The binder covered an exposed β-strand edge on ubiquitin conjugating enzyme E2 A, along with the neighbouring helix and the hydrophobic groove between them. The structures and all effects on binding came from computation, so they are presumably reasonable guesses, but none was measured.

Target: MLQLETVQPRTRVGIERTFKLTIEFTEEYPNKPPTVRFVSKMFHPNVYADGSICLDILQNRWSPTYDVSSILTSIQSLLDEPNPNSPANSQAAQLYQENKREYEKRVSAIVEQSWRDC

Starting minibinder, 74 residues: MEKRVLSEKDLKMFFEMLKNKSLEEAIRVAREVIEKVGSSSFSFEIELVFTSKSGTVRFIIRSNGDRVVIVEIR

Folding the sequences together gives this model.
């Protein structure tokens, strides 16, 4: 939940844009998790170069009781708070920990590029 | 483009036209995504892909104010 102090909603780190995802379901869903990939280029500690996501509920912590809303909520949380225990992009993980300003610059550059590619 | 904004009524009409049980599940999932995207503080564009031995169904769902776009069904 965002709290609006006066006029503007707060801007969160790394979430200033539209996130483009593909979610693929097979006949094994919900017994197995769907495949989730970011379509646009990402710079995030837990997102691989091919767009796949290092997230436990999409892997060994999947439960057939989860739904797509649970998946999107978990992805939203991961975008807000990268998980240091699941590094998929070591450069992004290192910058997030050591130089938050540079991390944010790299994220913004990728976001701007994705708008042009869209 | 063949894409347009689709309502819940449009989704029901597509379901009736296709008469596919795997499509029933795809429509149900698409409604869950529409609700989550509409209530989310994040802006999402989501392609749902449902693959079965009967074929593949694709939905594109985008947060755009009060609208959601369903683009392709195959």
């Amino acid at each position: 939940m965002l709290q609006l102090e006066t006029v503007q909603p707060r801007t969160r780190v790394g979430i200033e844009r539209t996130f483009k995802l593909t979610i693929e379901f097979t006949e094994e869903y919900p017994n197995k998790p769907p495949t989730v990939r970011f379509v646009s280029k990402m710079f995030h500690p837990n997102v691989y170069a091919d767009g796949s996501i290092c997230l436990d509920i999409l892997q060994n912590r999947w439960s057939p009781t989860y739904d797509v809303s649970s998946i999107l909520t978990s992805i939203q949380s991961l975008l807000d708070e990268p998980n240091p225990n699941s590094p998929a992009n070591s450069q992004a993980a290192q910058l997030y920990q050591e130089n938050k300003r540079e991390y944010e610059k790299r994220v913004s550059a990728i976001v701007e590029q994705s708008w042009r590619d869209c | 483009m063949e894409k347009r904004v689709l309502s819940e009524k449009d989704l029901k009409m597509f379901f009736e036209m296709l008469k596919n049980k795997s499509l029933e599940e795809a429509i149900r999932v698409a409604r869950e995504v529409i609700e989550k995207v509409g209530s989310s503080s994040f802006s999402f564009e989501i392609e749902l892909v449902f693959t079965s031995k009967s074929g593949t169904v694709r939905f594109i769902i985008r947060s755009n104010g009060d609208r959601v776009v369903i683009v392709e069904i195959r």

The binder's first strand paired with the backbone of target F19, L21, I23 and F25. Binder F44, I46, L48 and F50 lay against those residues' side chains, while its first helix rested on the target helix around V68 and L72. Each mutant was built from, and compared with, the best design so far, the incumbent.

E32Q with S43L was predicted to improve binding. On the binder's helix, Q32 removed a negative charge close to target D67, plausibly relieving repulsion. On its strand, L43 gave up serine's hydrogen bond to target T18 but kept the backbone pairing with F19. The pose shifted, and the contribution of each mutation could not be separated. This mutant became the incumbent.

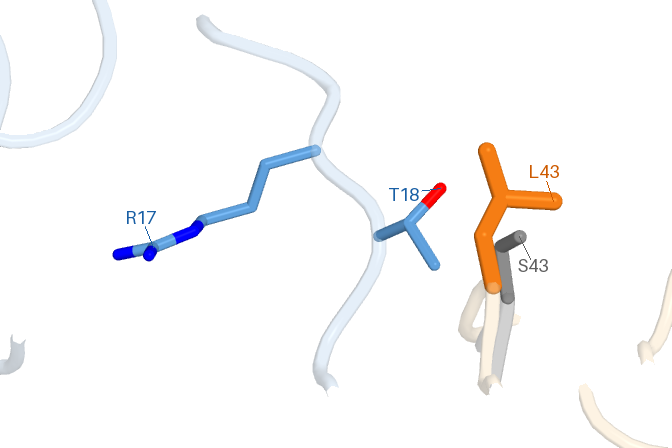
S43L near target R17 and T18, with the old side chain gray, the new one orange and the target's residues blue. The close-ups each come from a single predicted structure, whose polar contacts are dashed; the text counts only contacts that most of the models share.

The K36T/E45L mutant was predicted to be a far weaker binder. Binder position 36 had no consistent contact before or after, and L45 kept its backbone bonds while adding contact with target K20. The contacts did not explain the drop, although leucine cannot complement a nearby lysine's charge as glutamate can.

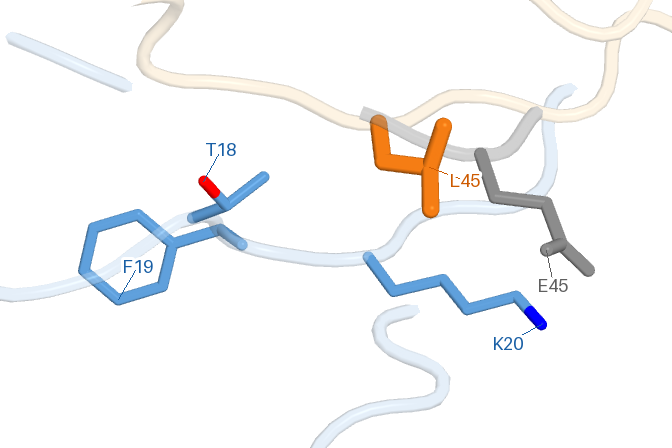
E45L beside target T18, F19 and K20.

Introducing V29M, I46F and V49Y gave a severely compromised predicted affinity. Binder I46 had sat among target L21, I23 and L72, V49 had lain against E24, and V29 had lacked a regular partner. The mutant had no reliable pose. All three side chains grew, so crowding was a plausible cause, particularly in the groove at 46.

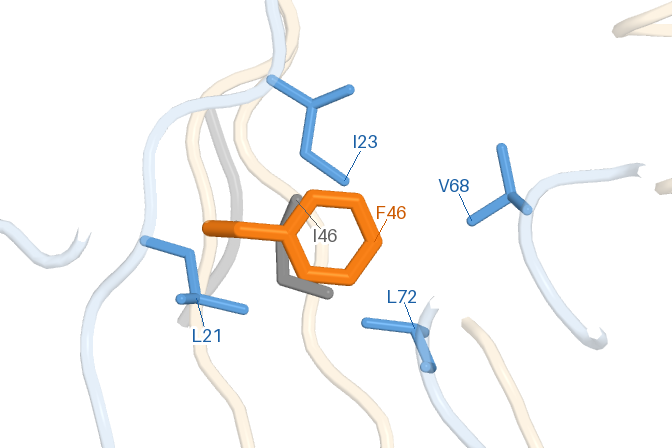
I46F among target L21, I23, V68 and L72.

F42N with K53R was expected to come out behind the incumbent. Binder R53 added a salt bridge to target E27. In the loop before the strand, F42 had no stable contact in the incumbent, and N42 only grazed target R17 in a shifted pose. The contacts left the loss unexplained, but a new salt bridge was evidently no guarantee of a gain.

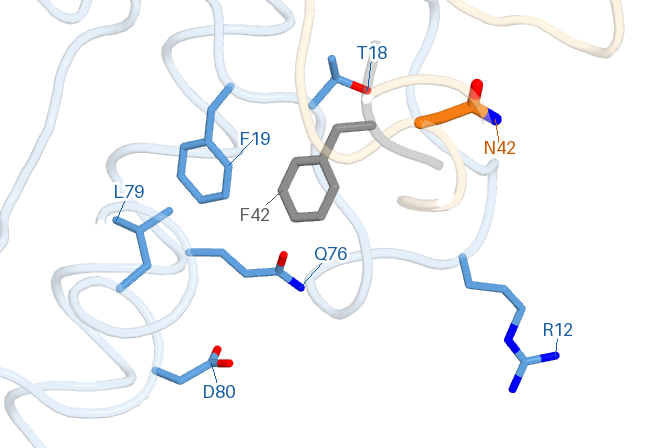
F42N with target F19, Q76, L79 and D80.

When the binder took on K36V and L43S, the modelled result was essentially no change. V36 found target S69 and L72, and the restored serine lay against T18. The pose moved, bringing binder Q32 to target D67 and binder V33 to target L72. Either both mutations mattered little or their effects cancelled, and the incumbent stayed.

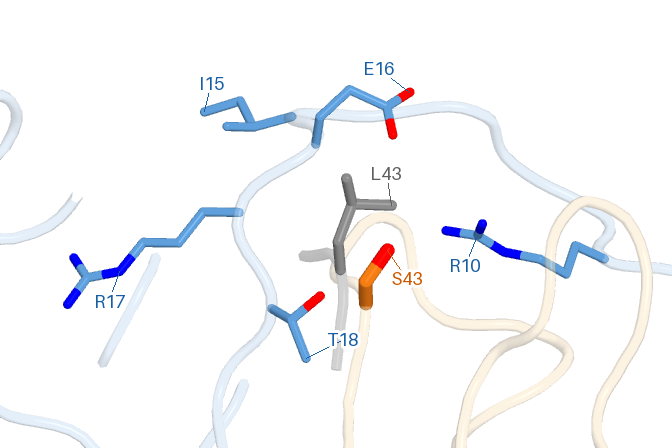
L43S near target E16, R17 and T18, with the old binder laid onto the new pose.

S41P with F42Y strengthened the predicted binding. Neither loop position had held a steady contact in the incumbent. In the new pose, binder Y42 nestled against target F19, Q76, L79 and D80 and hydrogen-bonded to D80. Tyrosine suits such a site, offering a ring to the hydrophobic part and a hydroxyl to the acidic rim. P41 only brushed target V13 and Q76, though it may have stiffened the loop. Both mutations were carried forward.

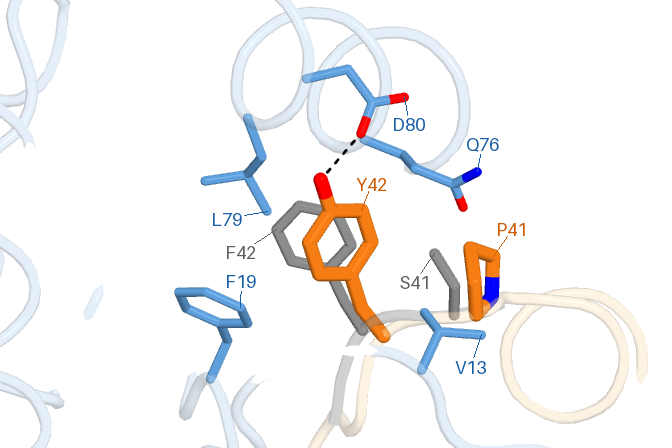
F42Y and S41P with target V13, F19, Q76, L79 and D80, the old binder laid onto the new pose.

Built from that incumbent, S40Q/L43Y was computed to be much the weaker binder. Q40 lost serine's hydrogen bond to target Q76, and Y43 left the target patch of R12, E16, R17 and T18 for P9. The pose shifted and binder Y42 came away from target L79 and D80, suggesting that the larger neighbours had unseated it.

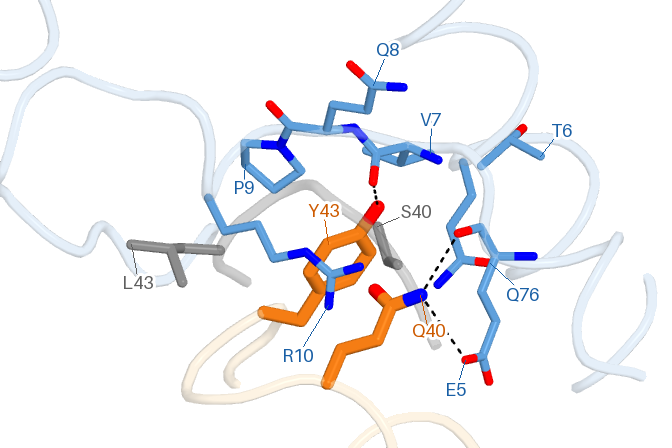
L43Y and S40Q with target P9, R10 and Q76.

S40H with I46W sharply reduced the predicted affinity. These replaced the binder's hydrogen-bond partner for target Q76 and its isoleucine among target L21, I23 and L72, and no dependable pose emerged. As with I46F, an aromatic ring may have been too large for this stretch of groove, though neither was tried alone.

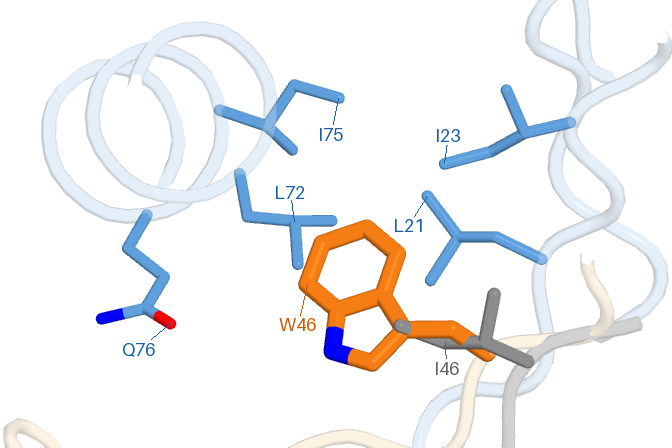
I46W among target L21, I23, L72, I75 and Q76.

N20V, K36V and I70D together were expected to finish ahead of the incumbent. Binder K36, by now touching target L72 and hydrogen-bonded to T73, gave way to a valine against S69. Binder Y42 gained a hydrogen bond to the backbone of target D80. Positions 20 and 70 of the binder had no regular target contact before or after, so any effect from them was presumably indirect. All three were kept, with the credit unresolved.

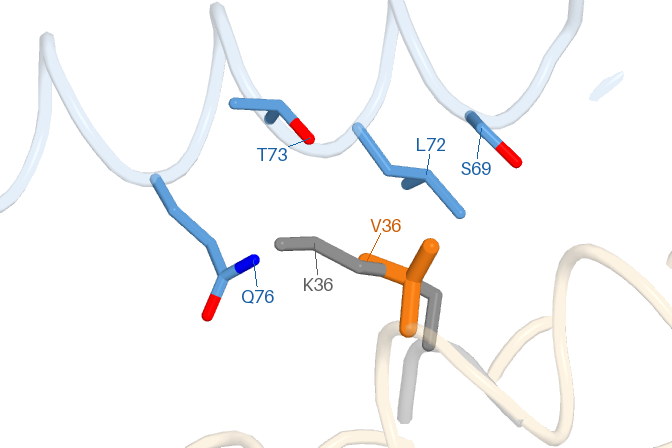
K36V facing target S69, L72, T73 and Q76.

With T51K and R67D, the modelled result was a large loss of binding. Binder K51 formed a salt bridge with target E24, but the pose shifted and binder Y42 lost some of its hold on target D80. The binder's residue 67 made no lasting target contact in either form, so its charge reversal may have acted through the fold or longer-range electrostatics.

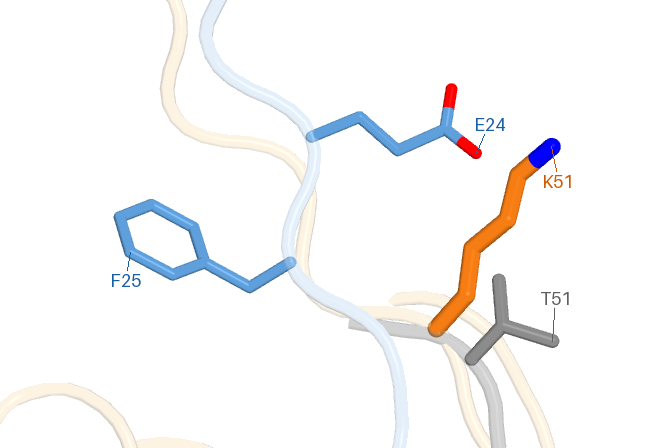
T51K beside target E24 and F25.

S40G with L48W was predicted to impair binding badly. Glycine lost the hydrogen bond to target Q76, and W48 lay on target F25 and V68, where leucine had covered I23 and F25. Binder V29 and Q32 both lost contacts, as though the bulky ring had wedged the binder's helix away.

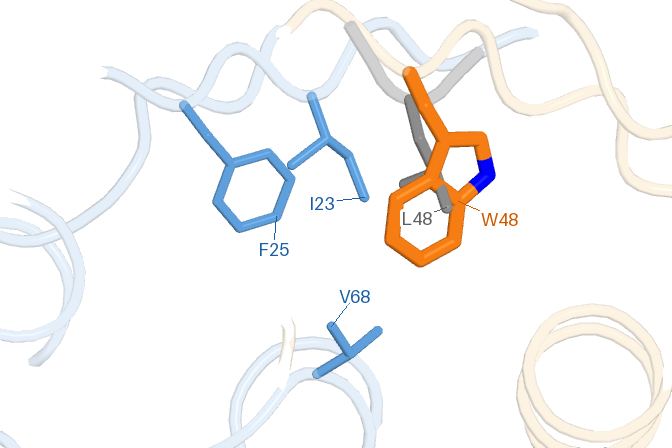
L48W among target I23, F25 and V68.

The E47A/L48G mutant was also a far weaker binder in the prediction. Binder A47 preserved the backbone bonds to target L21 and I23, but G48 scarcely reached I23 and lost F25. Glycine probably left a cavity, and it is also a poor strand former.

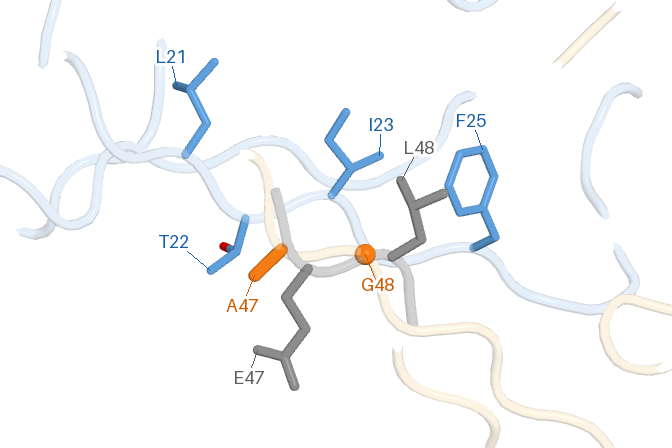
E47A and L48G along target L21, T22, I23 and F25.

K9R, V33T and F44W together lowered the computed affinity. Binder position 9 had no consistent target contact. T33 only skimmed target V68 and L72, putting a hydroxyl where valine had made hydrophobic contact. W44 stayed on target F19 and L21 and hydrogen-bonded to Q76, but lost L79. Binder Y42 also lost its bond to the target D80 backbone.

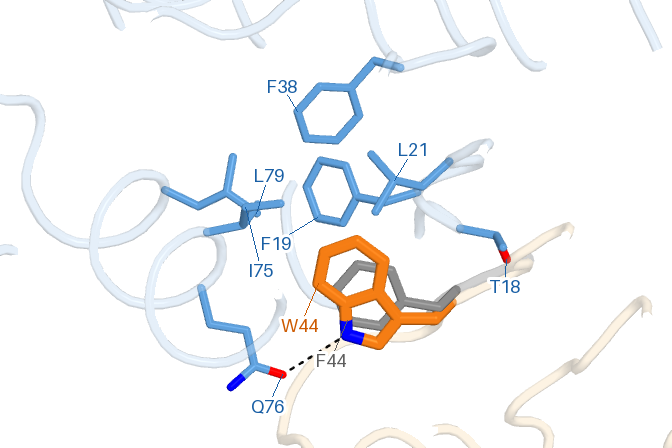
F44W among target F19, L21, Q76 and L79.

Q32H with F50Y was predicted to fall far behind the incumbent. Binder H32 left target D67 and V68 to hydrogen-bond with S69, while Y50 kept target F25 and added T26. Binder V29 and V36 lost their target contacts, so the new interactions seemed to come at the expense of the helix's fit.

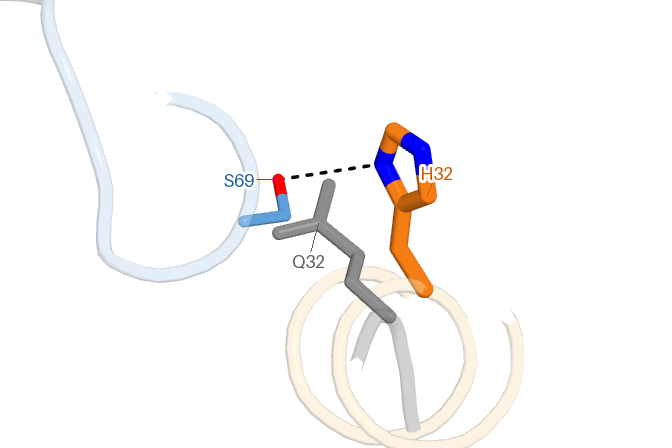
Q32H beside target S69, with the old binder laid onto the new pose.

Taking on V29F and F44D brought a steep predicted loss. Binder F29 kept target V68 but lost F25. D44 abandoned the pocket of target F19, L21, Q76 and L79 for T18, and the strand pairing rearranged. The cost of burying a carboxylate in that largely hydrophobic pocket was a likely cause.

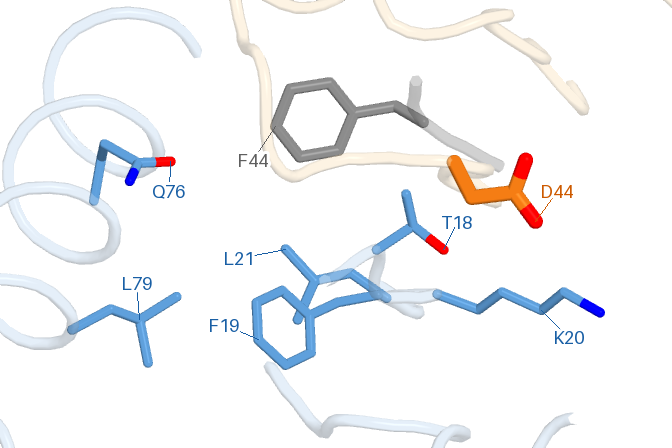
F44D with target T18, F19, L21, Q76 and L79.

E25Y with F44L greatly weakened the modelled binding. On the binder's helix, Y25 settled against target Y29 and P30, where glutamate had hardly reached Y29. L44, however, made only glancing contact with target T18 and F19. Hydrophobicity alone seemed insufficient here, perhaps because leucine could not fill the pocket as a ring did.

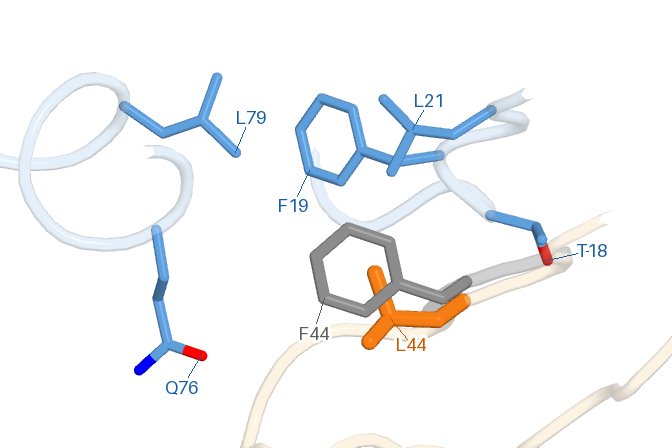
F44L with target F19, L21, Q76 and L79.

The F44W/T51K mutant was predicted to be neither stronger nor weaker, and the incumbent stayed. Binder W44 retained phenylalanine's contacts, including target L79, and hydrogen-bonded to Q76, while binder K51 again formed a salt bridge with target E24. Both thus appeared tolerable, which cast suspicion on their earlier companions: R67D in one mutant, and V33T or K9R in the other.

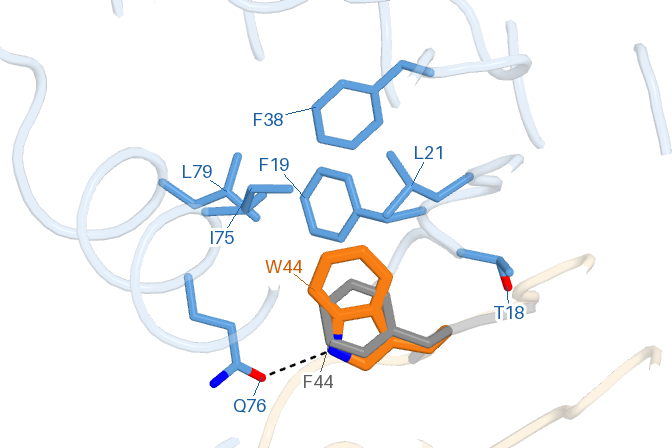
F44W in the pocket of target F19, L21, Q76 and L79.

The best design overall carried N20V, E32Q, K36V, S41P, F42Y, S43L and I70D. It had a confidently modelled interface and was predicted to bind far better than the start.

Final sequence: MEKRVLSEKDLKMFFEMLKVKSLEEAIRVARQVIEVVGSSPYLFEIELVFTSKSGTVRFIIRSNGDRVVDVEIR

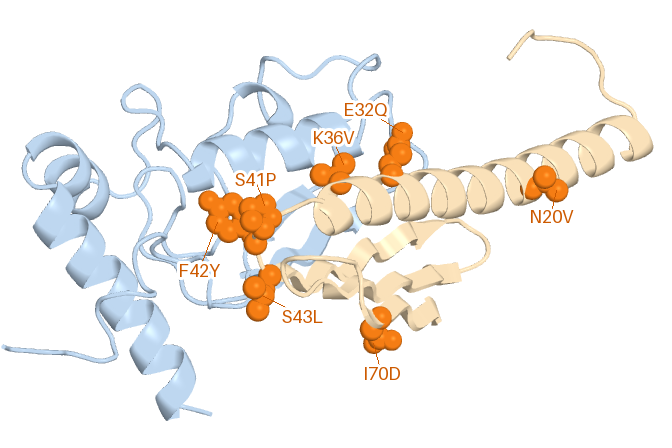
The whole final complex, with the target pale blue, the binder pale orange and the side chains that differ from the start as orange spheres.

For this target, the predictions favored a binder strand paired along target F19 to F25, with closely fitted hydrophobic side chains facing the groove. That meant an aromatic at binder position 44 (phenylalanine, or possibly tryptophan), medium aliphatics at 46 and 48, and phenylalanine at 50. In the binder's loop, they favored tyrosine at 42 reaching target D80 and serine at 40 bonding to target Q76. On its helix, they favored compact valines at 29, 33 and 36, and a neutral glutamine at 32 beside target D67.

Since every mutant combined mutations, the things to avoid were inferences: rings at binder 46 or 48, glycine at 48, a smaller or charged residue at 44, and replacement of S40. Extra salt bridges to target E24 or E27 came with no predicted gain, so keeping the groove snugly filled looked more valuable than adding charges at its edge.